Engineer: Our nanobody covers a patch of helix, strand and loop on a MaoC-like domain-containing protein from Actinomycetota.

Target: MPSLVKHCTMTSMVAYAGATWDWHRIHYENEYVKARGIDYPVVDGQVFGAYAVQAIQDWLGSKAFVSSLDFRFTQLVYANEIVRCDGEIIKVSDEGLSIDMKVAVIDSTGNIIRVVVEPMSAIVLWQD

Starting binder: EVQLVESGGGLVQAGGSLRLSCVASGIASLSPAMAWYRQPPGNERDWVATIVGDHTAYADSVKGRFTVSRDNAKNTLYLQMNSLEPEDTATYYCWDIKNDIWGQGTLVTVSS

Predicted structure:
Amino acid sequence: MPSLVKHCTMTSMVAYAGATWDWHRIHYENEYVKARGIDYPVVDGQVFGAYAVQAIQDWLGSKAFVSSLDFRFTQLVYANEIVRCDGEIIKVSDEGLSIDMKVAVIDSTGNIIRVVVEPMSAIVLWQD
Amino acid sequence: EVQLVESGGGLVQAGGSLRLSCVASGIASLSPAMAWYRQPPGNERDWVATIVGDHTAYADSVKGRFTVSRDNAKNTLYLQMNSLEPEDTATYYCWDIKNDIWGQGTLVTVSS
Repeated sequence: MPSLVKHCTMTSMVAYAGATWDWHRIHYENEYVKARGIDYPVVDGQVFGAYAVQAIQDWLGSKAFVSSLDFRFTQLVYANEIVRCDGEIIKVSDEGLSIDMKVAVIDSTGNIIRVVVEPMSAIVLWQD
Repeated sequence: EVQLVESGGGLVQAGGSLRLSCVASGIASLSPAMAWYRQPPGNERDWVATIVGDHTAYADSVKGRFTVSRDNAKNTLYLQMNSLEPEDTATYYCWDIKNDIWGQGTLVTVSS
């Protein structure tokens, strides 16, 4: 399964807040987060579900339906960090695929700094 | 018993082209969900291209140079490889995703 890399820019974080209508100040307001001892706004963890679906659909197209996606956050992601969504196929059947996935913050050379979403499990069903 | 057989590999100069073929042996047809993977010497198997019905997708390293296609009348999956680079040197495998069948591979060597 191919990896998906996303640069979590402030622009993308504000766009996500607009798309979901989730305007919690921790995600976009510098003075709010600094007052709480946090240096930078925090990426909305719900977006990592969207990244997982995007990675699968870029790979397999519209005939691959993500019927189940279950994941757990383990660490925060901050503005301007780069994340990579990776997956390993653990089961193949004539009906679909089961994929174990993770999201990690990476450095400029692609080395994993920390894992921020694991476990993440996707069930994919083939569509007609 | 259904088996996938790749062919068309060989030695080619940098900038050259090859077309790989993957044919199902037996009575089964290729599924609508097929992929090409490659394994460079001493490395893990990497994704190259996917075809699912009319959908095609490519690894960034091969976009614009490689084309996956199929001929249903011949029960054959193709990988057209253009503008080959030494980094494309690998054993190339076809994979029937729906039936979980891998071919045995065909070696491609790109010399500089």

Numbering each chain sequentially, what touches what?

Analyst: Binder Trp47 in the framework and Thr50, Val52 and His55 in CDR2 gather around target Trp59 and Leu60, at a helix end. Binder Ala33 in CDR1 and Trp95, Ile97 and Asp100 in CDR3 cover the strands. All structures and binding effects here are computed estimates, untested by experiment.

Engineer: Binder Ile97 rests against target Leu97 and Trp126. Say we engineer p.Ile97Met. Gain, loss, or no real change?

Analyst: A predicted gain, making this the incumbent, our best design so far. Met97 keeps target Trp126 and trades Leu97 for Trp59 and Leu60. Binder Val52 also reaches Trp126, while His55 loses one hydrogen bond. Flexible methionine probably helps bridge helix and strand.

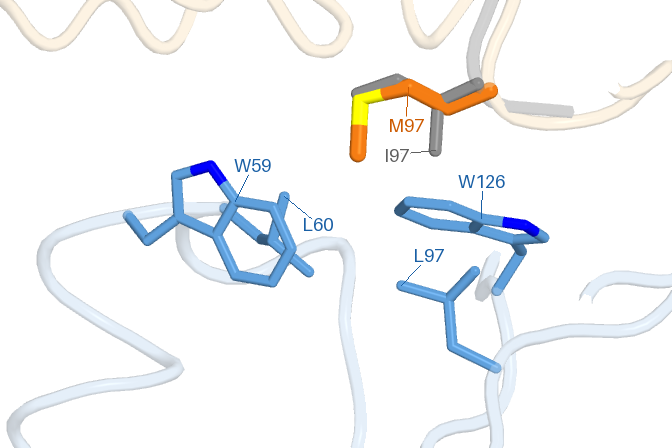
p.Ile97Met, with the old side chain gray, the new one orange, and target Trp59, Leu60, Leu97 and Trp126 blue. Here and below, any dashes link polar atoms that lie close in one sampled model; the discussion ignores those that don't recur across predictions.

Engineer: Binder Ala57 touches target Trp59. True or false: p.Ala57Thr would outperform the incumbent.

Analyst: False, they are predicted to tie, so Ala57 stays. Binder Thr57 hydrogen-bonds to the Trp59 backbone, Thr50 switches its bond to that backbone, and Tyr37 also bonds to Trp59. Thr50 takes over target Leu60 from Val52, and His55 loses its bond to target Asp58. Gains and losses may cancel.

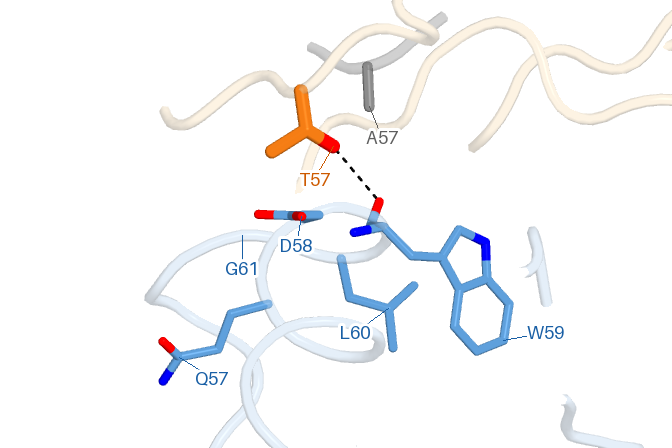
p.Ala57Thr beside target Asp58, Trp59 and Leu60.

Engineer: Binder Thr50 hydrogen-bonds to target Trp59. If we make p.Thr50Trp, do we lose affinity?

Analyst: Yes, predicted affinity falls sharply, and no reliable binding position emerges. The bulky indole probably cannot fit where threonine sits.

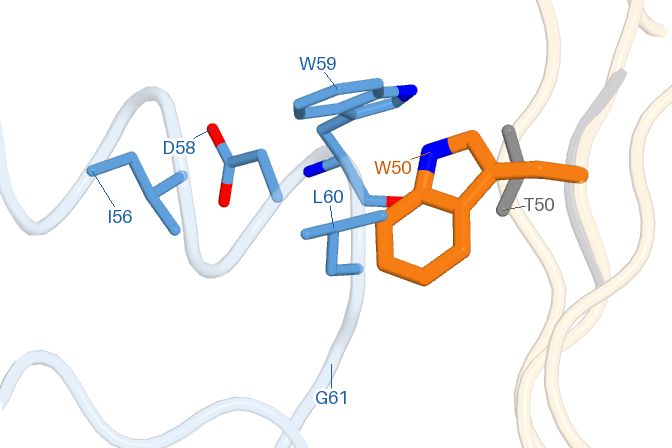
p.Thr50Trp overlaid on the earlier pose, near target Trp59 and Leu60.

Engineer: Binder Met97 touches target Trp59, Leu60 and Trp126. Predict the outcome of p.Met97Phe on complex formation.

Analyst: It is predicted to be strongly disfavoured. The binder sits differently, and Phe97 retains only Trp126. A rigid ring may be unable to follow methionine's path toward the helix.

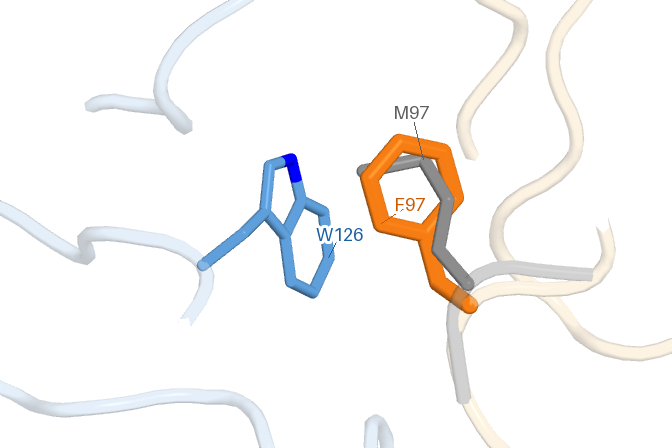
p.Met97Phe beside target Trp126, with the old binder overlaid on the new pose.

Engineer: Binder Ala57 touches target Trp59, and binder Asp100 touches target Val92. Say we engineer p.Ala57Thr+p.Asp100Asn. Gain, loss, or no real change?

Analyst: A predicted gain, and both carry forward. The hydrogen bonds around Trp59 rearrange as before, and Asn100 still touches Val92. Since p.Ala57Thr alone ties, Asn100 appears to make the difference, at least alongside Thr57. Its contacts don't explain why, though a neutral amide may cost less to bury against valine than a charge does.

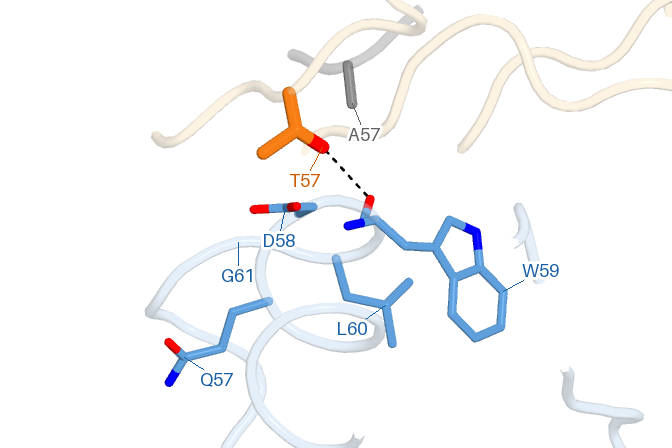
p.Ala57Thr near target Asp58, Trp59 and Leu60.

Engineer: Binder Thr57 bonds to the backbone of target Trp59. In CDR3, Lys98 lies against target Asp94 and Trp126, with a backbone-to-backbone hydrogen bond to Asp94. True or false: p.Thr57Ile+p.Lys98Ala would outperform the incumbent.

Analyst: False, it is predicted to underperform badly, with no dependable pose. Losing threonine's hydroxyl, lysine's long chain, or both could be responsible.

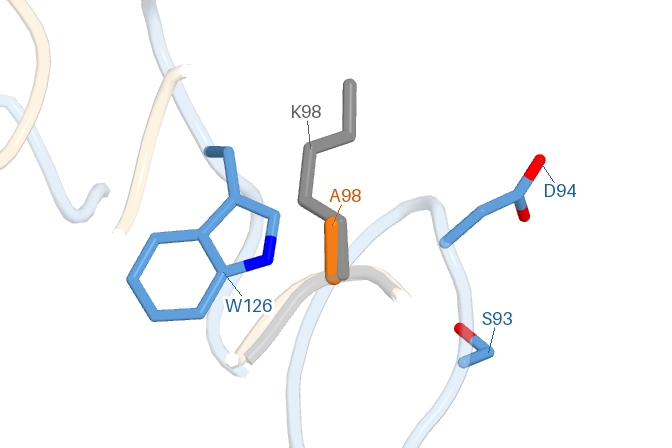
p.Lys98Ala overlaid on the earlier pose, near target Asp94 and Trp126.

Engineer: If we change only that lysine beside target Asp94 and Trp126, with p.Lys98Asn, do we lose affinity?

Analyst: Yes, predicted affinity drops steeply, and the binder's placement becomes uncertain. Asparagine could still make a backbone bond, so the missing length or positive charge probably matters.

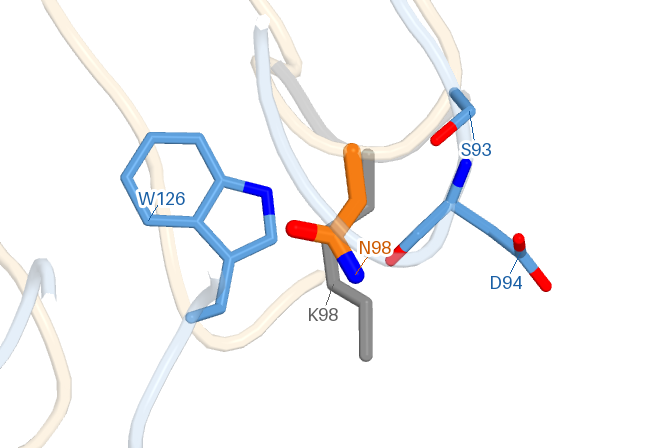
p.Lys98Asn on the earlier pose, beside target Asp94 and Trp126.

Engineer: Binder Met97 now touches target Leu60 and Trp126, while Lys98 meets target Asp94 and Trp126. Predict the outcome of p.Met97Leu+p.Lys98Ser.

Analyst: Complex formation is predicted to be heavily disfavoured, with no clear docking arrangement. Branched leucine may fit poorly, and serine lacks lysine's reach and charge, but their effects cannot be separated.

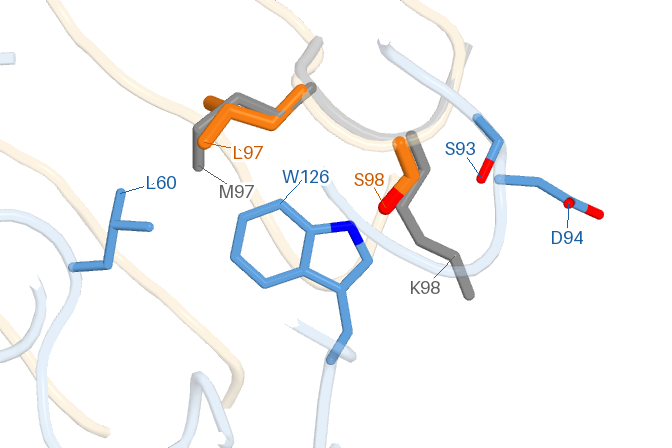
p.Met97Leu+p.Lys98Ser on the earlier pose, near target Leu60, Asp94 and Trp126.

Engineer: Binder Val52 touches target Lys63 and shares target Trp126 with Lys98. Say we engineer p.Val52Gln+p.Lys98Tyr. Gain, loss, or no real change?

Analyst: A large predicted loss, without a trustworthy pose. Glutamine brings polarity to a packing position, and tyrosine swaps a flexible cation for a ring. Either might be the cause.

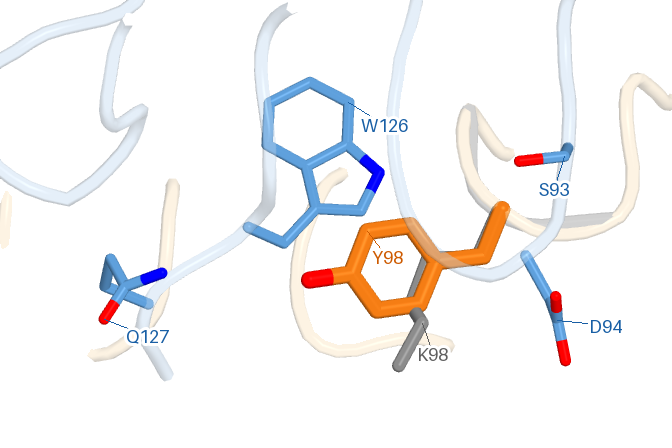
p.Lys98Tyr on the earlier pose, near target Asp94, Trp126 and Gln127.

Engineer: Binder Asn99, in CDR3, makes no lasting target contact. True or false: p.Asn99Arg would outperform the incumbent.

Analyst: True, it is predicted to, and it becomes the incumbent. Arg99 has no consistent partner either, so its contacts don't explain the gain. Longer-range attraction to target Asp94 and Asp128 is one possibility.

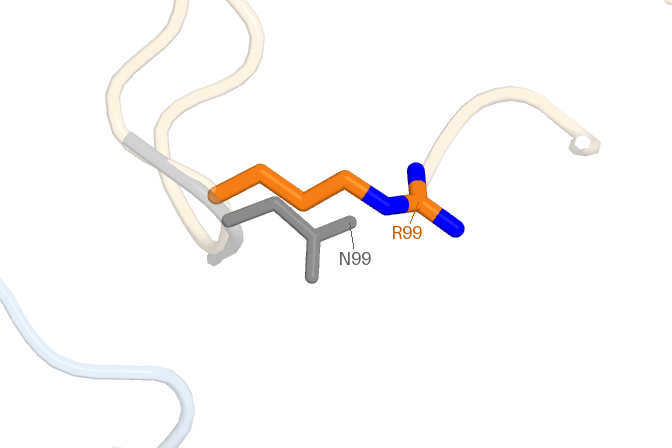
p.Asn99Arg, with no target residue close enough to draw.

Engineer: Binder Thr50 now bonds to the backbone of target Trp59 and touches Leu60. If we make p.Thr50Val, do we lose affinity?

Analyst: Yes, predicted affinity falls greatly, and the pose is unresolved. Valine is nearly the same size but has a methyl in place of the hydroxyl, which suggests the hydrogen bond matters.

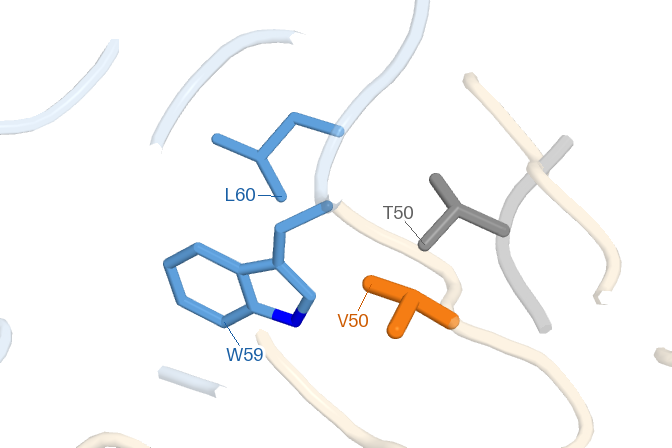
p.Thr50Val beside target Trp59 and Leu60.

Engineer: Binder Val52 meets target Lys63 and Trp126, and Thr57 bonds to target Trp59. Predict the outcome of p.Val52Thr+p.Thr57Phe.

Analyst: Complex formation is predicted to be strongly disfavoured, with no convincing placement. Added polarity at 52 or a ring replacing the hydroxyl at 57 could each contribute.

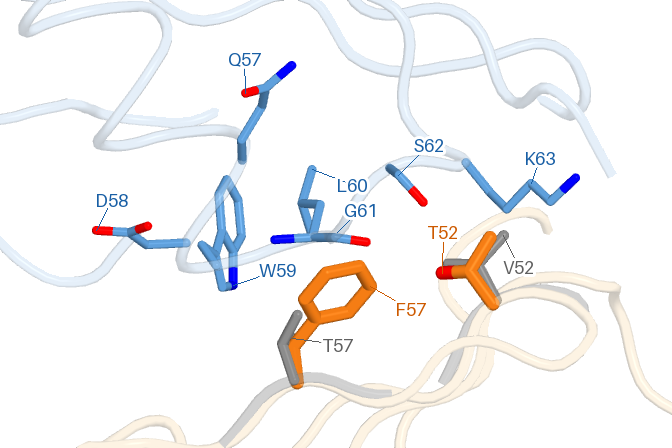
p.Val52Thr+p.Thr57Phe on the earlier pose, near target Trp59, Leu60 and Lys63.

Engineer: Take binder Thr57 again, bonded to target Trp59, and Met97, against target Leu60 and Trp126. With p.Thr57His+p.Met97Leu, is there gain, loss, or no real change?

Analyst: A large predicted loss, leaving the new contacts uncertain. Histidine may be too big for threonine's bonding geometry, and leucine has less reach than methionine. Neither is tested alone.

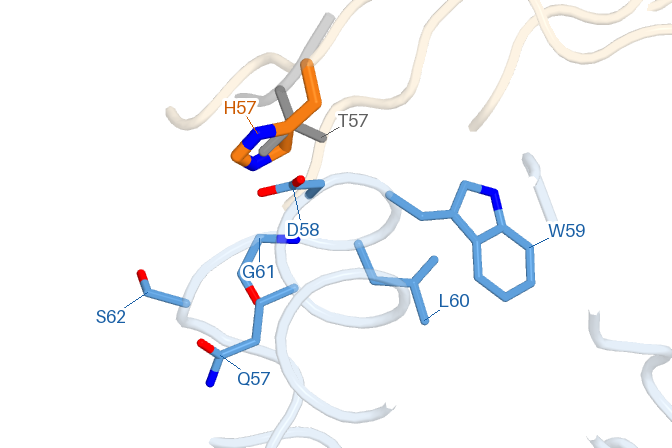
p.Thr57His beside target Asp58, Trp59 and Leu60.

Engineer: Binder Asn100 rests on target Val92. True or false: p.Asn100Ile would outperform the incumbent.

Analyst: False, it is predicted to do far worse, with no settled pose. Isoleucine looks a natural partner for valine, so that contact offers no explanation. Its branching might distort CDR3.

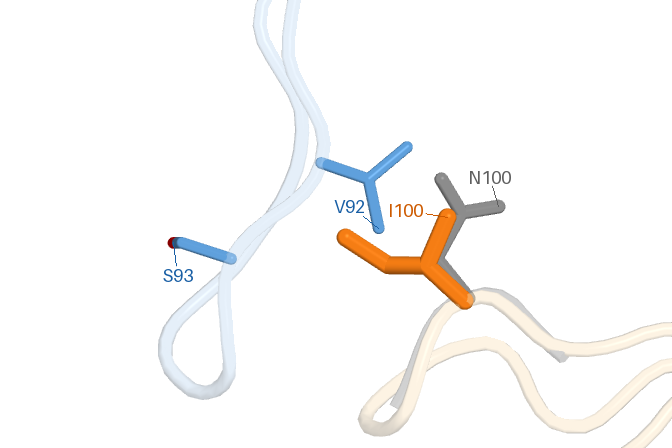
p.Asn100Ile on the earlier pose, near target Val92 and Ser93.

Engineer: In this incumbent, binder Lys98 touches target Asp94 and Trp126 and forms a salt bridge with Asp128. If we make p.Lys98Arg, do we lose affinity?

Analyst: No, predicted affinity is about the same, so Lys98 stays. Arg98 bridges both aspartates and keeps Trp126, while binder Val52 gains contact with Asp128. Either long cation seems sufficient, and the extra salt bridge brings no evident benefit.

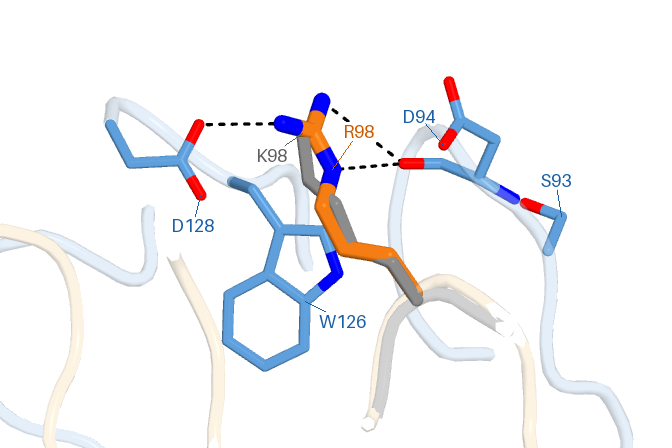
p.Lys98Arg among target Asp94, Trp126 and Asp128.

Engineer: Back to binder Thr50, bonded to target Trp59 and touching Leu60. Predict the outcome of p.Thr50Met.

Analyst: Complex formation is predicted to be greatly disfavoured, and the binder cannot be placed reliably. Like valine and tryptophan, methionine lacks the hydroxyl, and flexibility apparently cannot compensate.

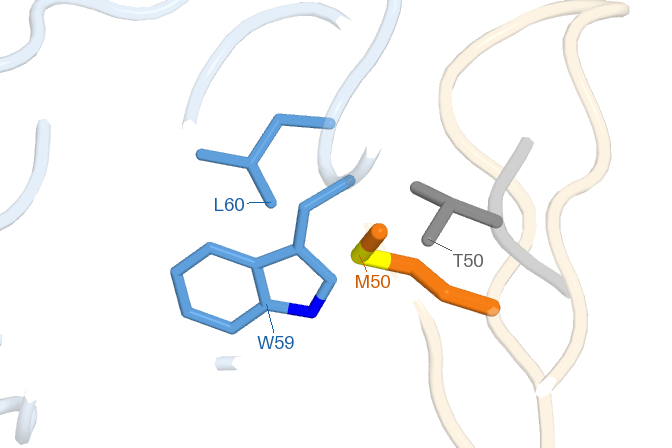
p.Thr50Met beside target Trp59 and Leu60.

Engineer: Binder Ala33 touches target Trp126, and Thr50 meets target Trp59 and Leu60. Say we engineer p.Ala33Glu+p.Thr50Val. Gain, loss, or no real change?

Analyst: A large predicted loss, with no dependable arrangement. Glutamate may suit the aromatic surface poorly, but p.Thr50Val is very damaging alone, so this says little about position 33.

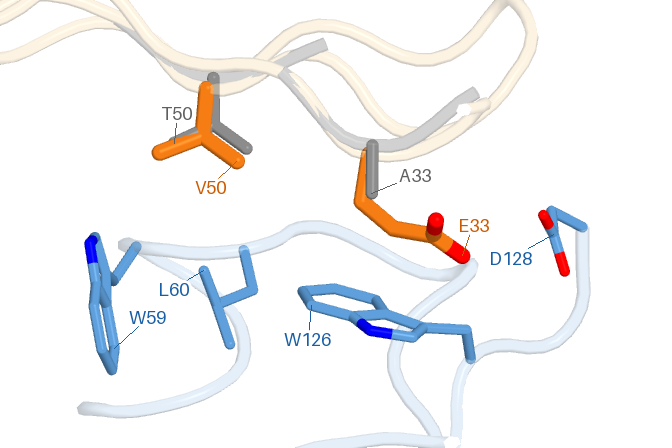
p.Ala33Glu+p.Thr50Val on the earlier pose, near target Trp59, Leu60, Trp126 and Asp128.

Engineer: Binder Lys98 pairs with target Asp128 and touches Asp94 and Trp126. True or false: p.Lys98Glu would outperform the incumbent.

Analyst: False, it is predicted to fall far behind, and its pose is uncertain. The reversed charge probably repels both aspartates.

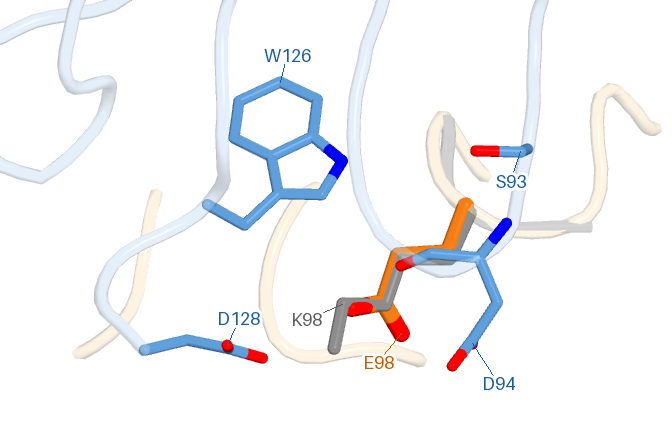
p.Lys98Glu on the earlier pose, near target Asp94, Trp126 and Asp128.

Engineer: Binder Thr57 bonds to target Trp59, and Lys98 pairs with target Asp128. If we make p.Thr57Ile+p.Lys98Asp, do we lose affinity?

Analyst: Yes, predicted affinity falls steeply, with no credible pose. The variant removes a hydroxyl and puts an acid among acids, and either could hurt.

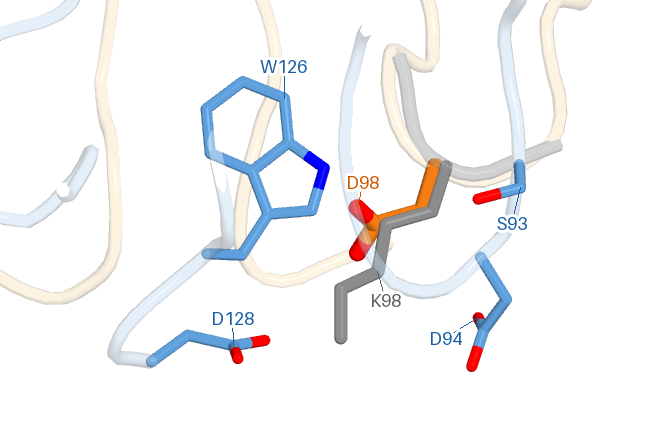
p.Lys98Asp on the earlier pose, near target Asp94, Trp126 and Asp128.

Engineer: Which design is best overall?

Analyst: The one carrying p.Ala57Thr+p.Ile97Met+p.Asn99Arg+p.Asp100Asn. It is predicted to bind far better than the start, with moderate confidence in its modelled interface.

Final binder: EVQLVESGGGLVQAGGSLRLSCVASGIASLSPAMAWYRQPPGNERDWVATIVGDHTTYADSVKGRFTVSRDNAKNTLYLQMNSLEPEDTATYYCWDMKRNIWGQGTLVTVSS

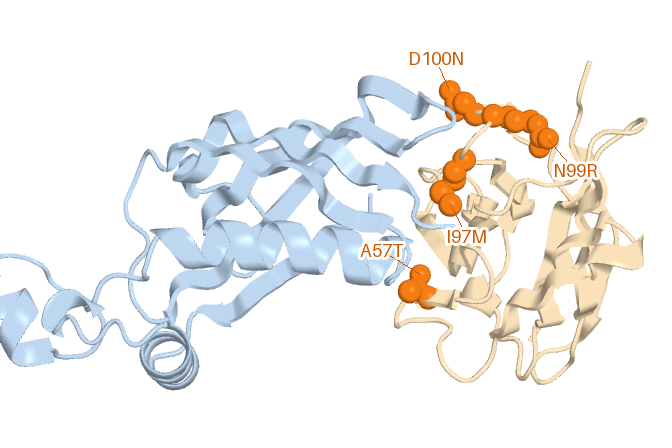
The final complex, with the target pale blue, the binder pale orange and the replaced side chains as orange spheres.

Engineer: What does this target want from a binder?

Analyst: At the helix end, the predictions favour small hydroxyl-bearing side chains, binder Thr50 and Thr57, bonding to the backbone of target Trp59, with framework Tyr37 and Trp47 alongside. They favour flexible Met97 across target Leu60 and Trp126, and lysine or arginine at binder 98 near target Asp94 and Asp128. Neutral Asn100 and positive Arg99 in the binder also appear helpful, for less certain reasons. Binder Ala33 and Val52 on target Trp126, and Trp95 on target Ile89, add nonpolar packing, though no variant isolates their roles.

The predictions argue against bulky or purely hydrophobic replacements at binder 50, phenylalanine at 97, short neutral or acidic residues at 98, and isoleucine at 100.